Minibinder mutations against cytochrome C2

A tryptophan among helical alanines marked the binding site on this target, cytochrome C2 from Pseudomonadota, with acidic residues and a loop nearby. The starting design, a 65-residue minibinder, met the site with two helices.

Target sequence: MITRHQTTQILSKVLVANGFAFLSGLTAKDRSGGVAEQTADILAQIDDYLGMAGSDKSKIVTGNVWLKDISTFAEMNEAWEAWVDKDALPARATVEARLAREDILVEIQVQALA

Starting binder sequence: DETPAEKIDRAISNFNLAERLLENLKAGAEGGNISDEDIRDILRRVVRFIQWGQRKLTELLEELA

Folding the sequences together gives this model.
């Protein structure tokens, strides 16, 4: 059985299947700030969506980070390091990618135990 | 557009990040393991998160005027 939350016309932001929560790739709702601000916005969204799935950041298994410009890695990582559960670090990959809109500086997708 | 609740939540989230960075900085300074350059860099990041959280609250105040 698959439970879905925050379904749009083309995707679900959160779904739970077989004991795992799957989140869509998330981008900042307010994209007027730089990488640190957009990352912080996304991380707050992740906390909210995991909560809807009965999960939390201590249960994250994997994370993927896409940066518009890889030179901003350190700026993204400062928000991540301040936010992440130091006792439950997820597996993570970070790469550069051309993102869907010009003002998207970072996109993050996580999967977690539910 | 962000709702009032979302703006408040984002302010809280940014202030929490700033606080966590400050607690780490305090611990590093007490242990003598941190350079002046590191202190400066961390403080710049703290100020950025505080300013972003403040901006969210200011936007909300203006919307309520």
């Amino acid at each position: 059985m698959i439970t879905r939350h925050q379904t749009t016309q083309i995707l679900s932001k959160v779904l739970v299947a077989n004991g795992f929560a799957f989140l869509s790739g998330l981008t900042a709702k307010d994209r007027s700030g730089g990488v640190a601000e957009q990352t912080a916005d996304i991380l707050a969204q992740i906390d909210d969506y995991l909560g809807m799935a009965g999960s939390d950041k201590s249960k994250i298994v994997t994370g993927n980070v896409w940066l518009k410009d890889i030179s901003t890695f350190a700026e993204m990582n400062e928000a991540w390091e301040a936010w992440v559960d130091k006792d439950a670090l997820p597996a993570r990959a970070t790469v550069e990618a051309r993102l869907a809109r010009e003002d998207i500086l970072v996109e993050i997708q996580v999967q977690a135990l539910a | 557009d962000e709702t009032p609740a979302e703006k408040i939540d984002r302010a809280i989230s940014n202030f929490n990040l700033a606080e966590r960075l400050l607690e780490n900085l305090k611990a590093g300074a007490e242990g003598g393991n941190i350079s002046d350059e590191d202190i400066r860099d961390i403080l710049r990041r703290v100020v950025r998160f505080i300013q972003w959280g403040q901006r969210k609250l200011t936007e909300l105040l203006e919307e309520l005027a």

All structures were computed, and each outcome reflects a prediction of interface quality, not a measurement. Mutations were always in the binder, and each variant was built on and compared with the best design so far, called the template.

The first mutation, R45->L, replaced an arginine in helix 2 that lay against target E78 and formed a salt bridge with it. In this binder, it improved predicted binding and was kept. The leucine still touched E78, which suggests that nonpolar contact with the glutamate's carbon chain served better here than an ion pair.

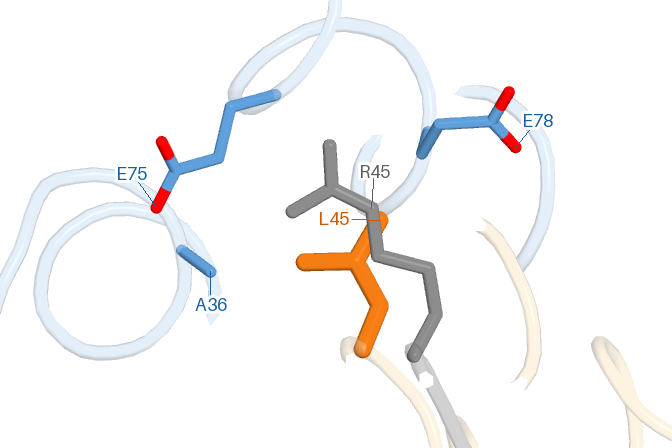
R45->L near target A36, E75 and E78, with the old side chain gray, the new one orange and target residues blue. Only one of the repeated predictions is pictured each time, with dashes for its possible hydrogen bonds; the text counts only contacts that most of the models share.

E2->L changed a loop glutamate that touched target K29 and sat near the like charges of target D30 and D41, while L21->V shortened a helix 1 contact with target A82. The sequence containing both was predicted to bind more loosely and was dropped. L2 still met K29, but V21 only grazed target E78 and A82. Lost packing may have contributed, though neither mutation was tested alone.

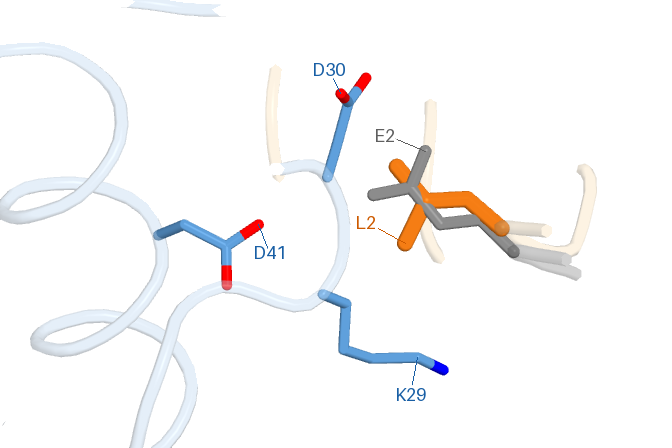
E2->L beside target K29, D30 and D41.

The next variant combined R10->H, S13->W, L45->A and R55->T. R10 had touched target A44 and paired with target D41, S13 had brushed A44, L45 had rested on target E78, and R55 had hydrogen-bonded to target S32. The binder ended up with far worse predicted binding, so the template stood. It could not be placed reliably on the target, leaving no contacts to separate the possible causes.

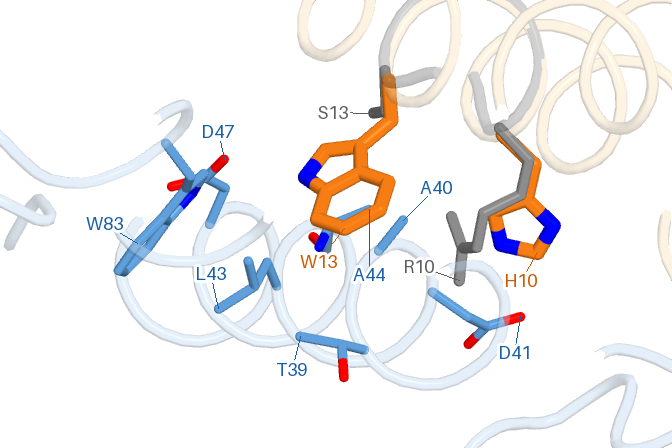
R10->H and S13->W overlaid on the template's pose, near target A40, D41, A44 and W83.

L17->F enlarged a helix 1 residue lying against target A40, A82 and W83, and E30->D altered one with no steady contact. On this prediction, the pair would make binding much weaker, and it was not kept. No dependable pose emerged to show why.

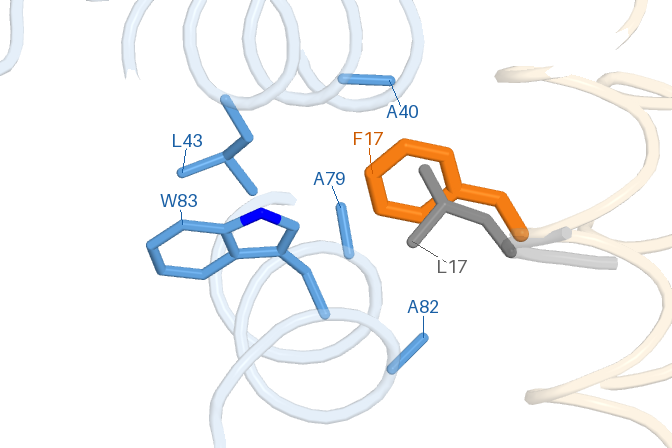
L17->F among target A40, L43, A79, A82 and W83.

L17->F, at the same contact with target W83, was then paired with S13->I, a helical turn away, where the serine had skimmed target A44. When these entered the template, predicted binding was greatly weakened, and the variant was discarded. Its placement was again uncertain. The shared phenylalanine may have been hard to accommodate in this template, but it had not been isolated.

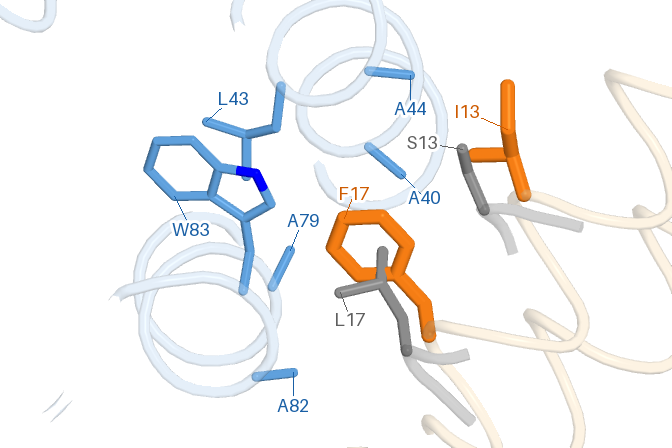
L17->F and S13->I facing target A40, L43, A44 and W83.

E6->A removed a helix 1 salt bridge to target K29, and F49->Y added a hydroxyl to a helix 2 ring seated on target A36, A40 and A79. In the prediction, this mutant looked like a large step backward and was set aside. There was no trustworthy pose, but burying a polar group among alanines or losing the ion pair could each have been costly.

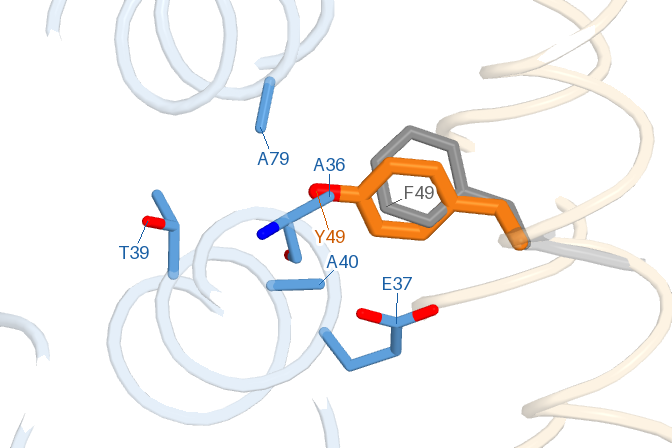
F49->Y overlaid on the template's pose, near target A36, E37, A40 and A79.

S13->I, at the glancing contact with target A44, returned alongside D41->K, at a helix 2 position without a steady partner. Together they improved predicted binding, and both were carried forward. I13 lay against target A40 and A44, and binder L17 gained contact with target A79. Isoleucine plausibly covered the alanines better than serine had. Binder K41 made no lasting contact, though its charge may have suited the acidic site from a distance.

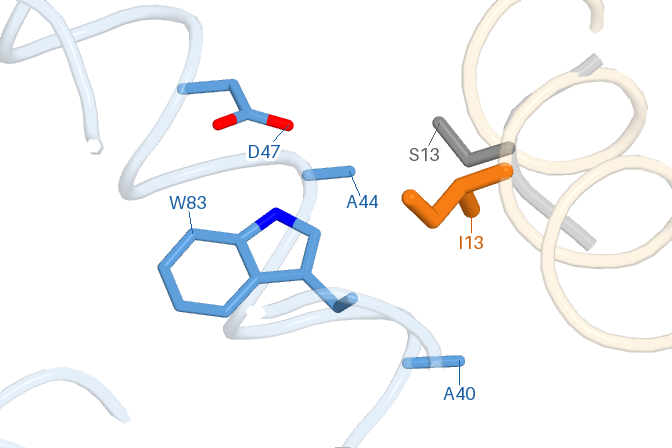
S13->I beside target A40, A44, D47 and W83.

E2->W, R10->K, W52->L and R55->T came together. E2 had touched target K29, R10 had met target D41 and A44, W52 had covered target D30, G33 and E37, and R55 had just reached target S32. This sequence was predicted to bind far more loosely and was dropped. The binder took a different pose, with K10 touching D30 and hydrogen-bonding to the backbone of K29. L52 reached only G33 and E37, and W2 and T55 had no stable partners. Reduced coverage of the target loop was one possible cause.

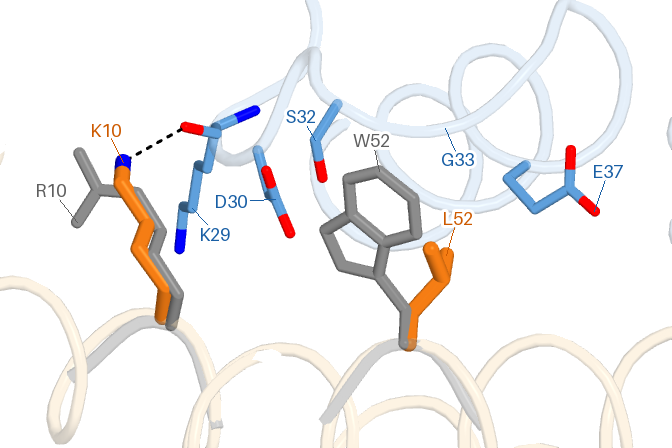
W52->L and R10->K near target K29, D30, G33 and E37, with the template overlaid on the variant's pose.

E6->Q neutralized the partner of target K29, and L17->K put a charge where leucine had touched target A40, A79, A82 and W83. Computed binding ended up far worse, and the template was retained. No pose could be assigned with confidence. A likely cost was stripping water from a lysine to fit it into a nonpolar patch, although the lost salt bridge may also have mattered.

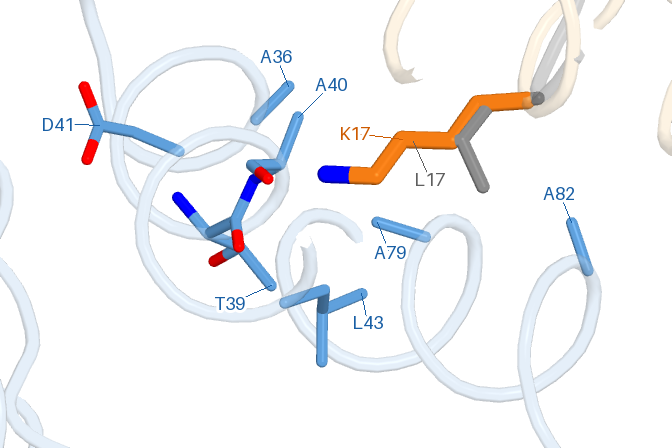
L17->K overlaid on the template's pose, near target A40, L43, A79 and A82.

Another variant carried E2->A, I13->R, R48->Y and K56->T. E2 had touched target K29, and I13 had covered target A40 and A44. In helix 2, R48 had formed salt bridges with target E37 and E75, and K56 with target D30. As predicted, these mutations would make binding much weaker, and none was kept. The pose was unresolved, but removing partners for the target's acids and placing a charge over alanines were both plausible penalties.

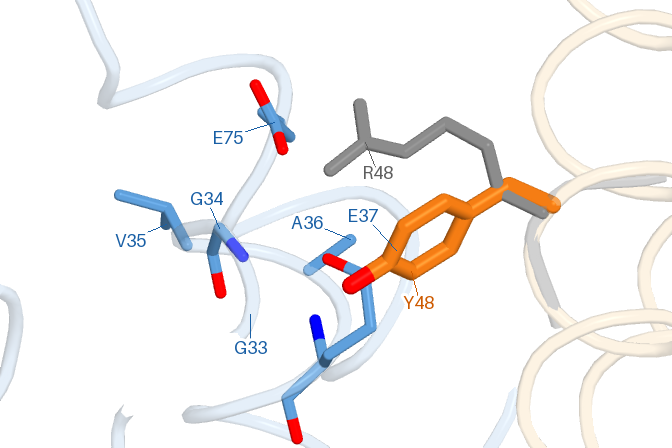
R48->Y overlaid on the template's pose, near target A36, E37 and E75.

D9->V and R20->L made two charged helix 1 positions nonpolar. D9 had no steady contact, while R20 had leaned on target A82. With both introduced, modelled binding was sharply weakened, and the template stayed. The variant had no reliable placement, and the modest contacts of the old residues did not explain so large a loss.

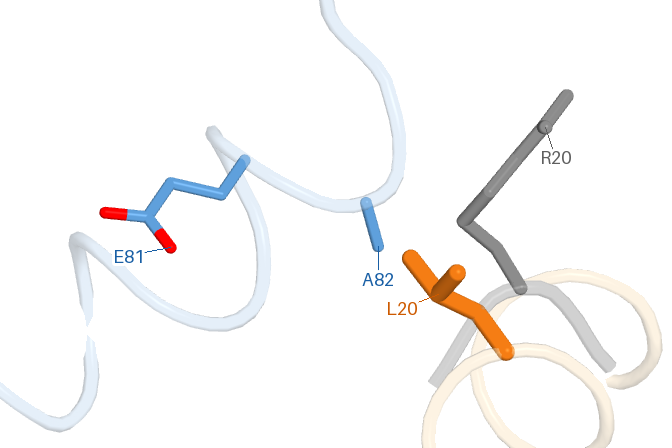
R20->L beside target E81 and A82.

E2->L, at the contact with target K29 near D30 and D41, was tried again with I42->K, at a helix 2 position with no regular partner. This mutant looked like an improvement in predicted binding and became the template. L2 still touched K29, and K42 formed a salt bridge with target E78. Binder D1 lost a backbone hydrogen bond to K29, and binder L21 lost its packing against target A82. The new ion pair and reduced repulsion at position 2 may have outweighed those losses.

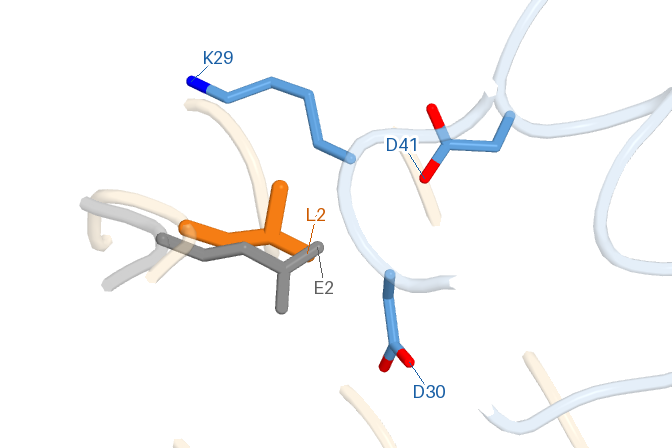
E2->L near target K29, D30 and D41.

N16->T and E19->G changed helix 1 residues that had no consistent contact with the target. In this binder they had essentially no effect on predicted binding and were not adopted. The new residues made no steady contact either, which probably explained the tolerance.

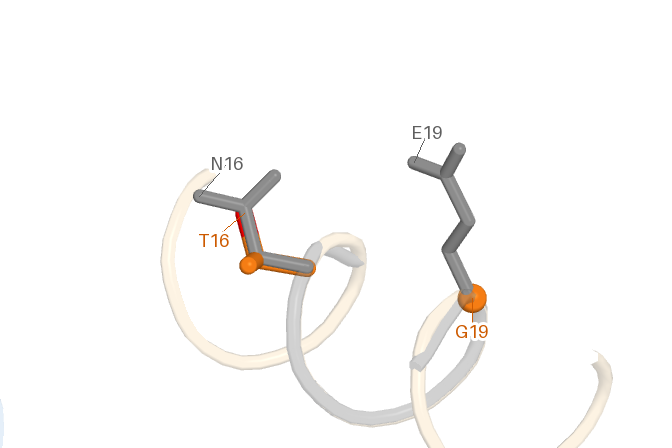
N16->T and E19->G, with no target residue close enough to draw.

A5->E, L17->F, N24->L and W52->F were made together. A5 and N24 had lacked steady partners, L17 had touched target A40, A79, A82 and W83, and W52 had lain over target D30, G33 and E37. The resulting sequence was predicted to bind more tightly and became the template. F17 kept the leucine's contacts and added target L43, L24 reached target E81 and A82, and F52 kept the tryptophan's partners. Binder L2 gained target D30, while binder R10 shifted its packing from target D41 and A44 to K29, against which binder E6 no longer packed. Broader nonpolar coverage may have helped. Since F17 had also appeared in two much poorer variants, its value seemed to depend on the surrounding sequence.

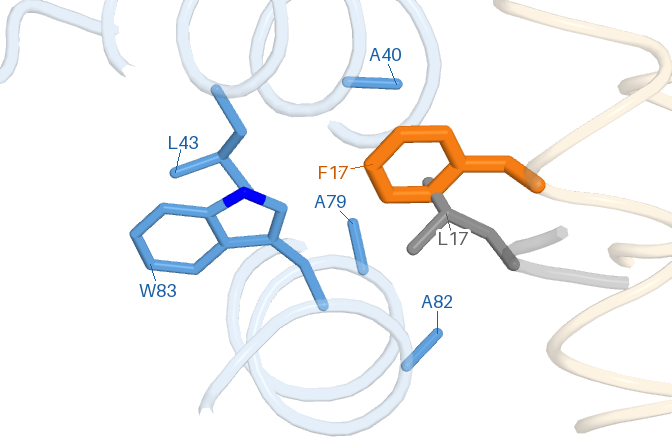
L17->F with target A40, L43, A79, A82 and W83.

F52->V shrank the residue covering target D30, G33 and E37, and K56->D reversed the charge of a lysine that paired with D30 and hydrogen-bonded to target S32. The binder ended up far worse in predicted binding, and neither mutation was kept. V52 only brushed E37, D56 had no stable contact, and binder L2 left target K29 and D30. Binder R10 gained a salt bridge to D30 and K42 packed against target E78, apparently too little to replace the hold on the target loop.

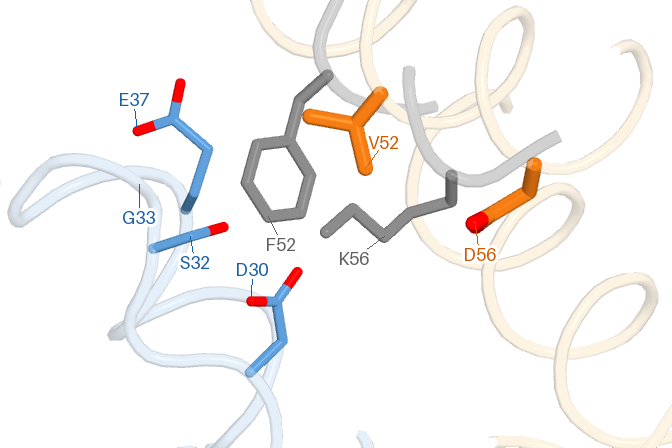
F52->V and K56->D beside target D30, S32, G33 and E37.

L21->V, at a leucine again resting on target A82, was combined with R40->Q, at a helix 2 position without steady contact. In the prediction this mutant looked like a wash, and the template was unchanged. V21 scarcely reached A82. Binder L24, now also touching that alanine, may have made the shorter side chain easier to tolerate than before.

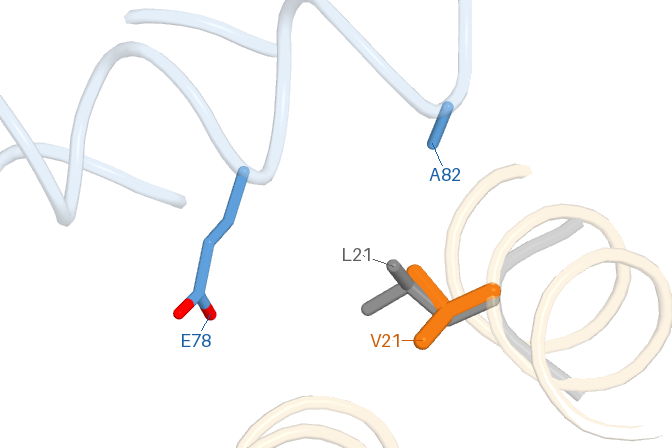
L21->V near target E78 and A82.

The best design was the template carrying E2->L, A5->E, S13->I, L17->F, N24->L, D41->K, I42->K, R45->L and W52->F. It was predicted to bind far better than the starting design, with a confidently modelled interface.

Final binder sequence: DLTPEEKIDRAIINFNFAERLLELLKAGAEGGNISDEDIRKKLRLVVRFIQFGQRKLTELLEELA

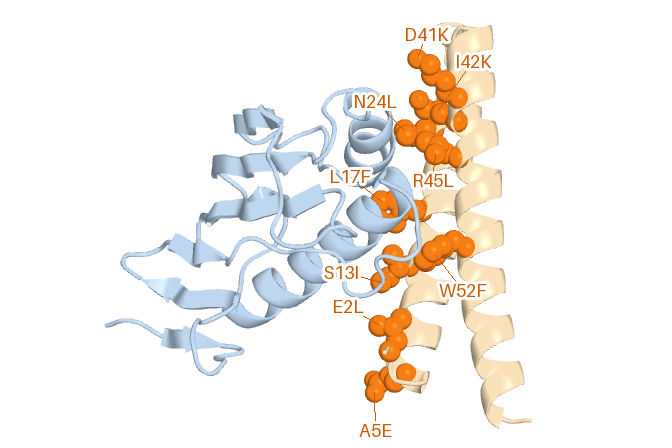
The whole final complex, with the target pale blue, the binder pale orange and side chains that differ from the start as orange spheres.

Overall, the predictions favored a nonpolar binder face over the target's alanines and W83. Binder I13, F17 and F49 formed its center, with leucines at 21, 24 and 45 along the edge. Position 17 took leucine or, in a suitable background, phenylalanine, and position 52 did best with an aromatic ring against the target loop. Around this face, the favored design placed positive side chains opposite the target's acids: binder R10 with target D41, K42 with E78 and E81, R48 with E37 and E75, and K56 with D30. It also retained binder E6 opposite target K29 and binder R20 against target A82.

The predictions disfavored variants with a charge at binder position 13 or 17, a hydroxyl on the ring at 49, a smaller aliphatic residue at 52, or replacements of E6, R10, R20, R48 or K56. Each of those changes came with other mutations, so they are risks to avoid whose individual costs remained uncertain.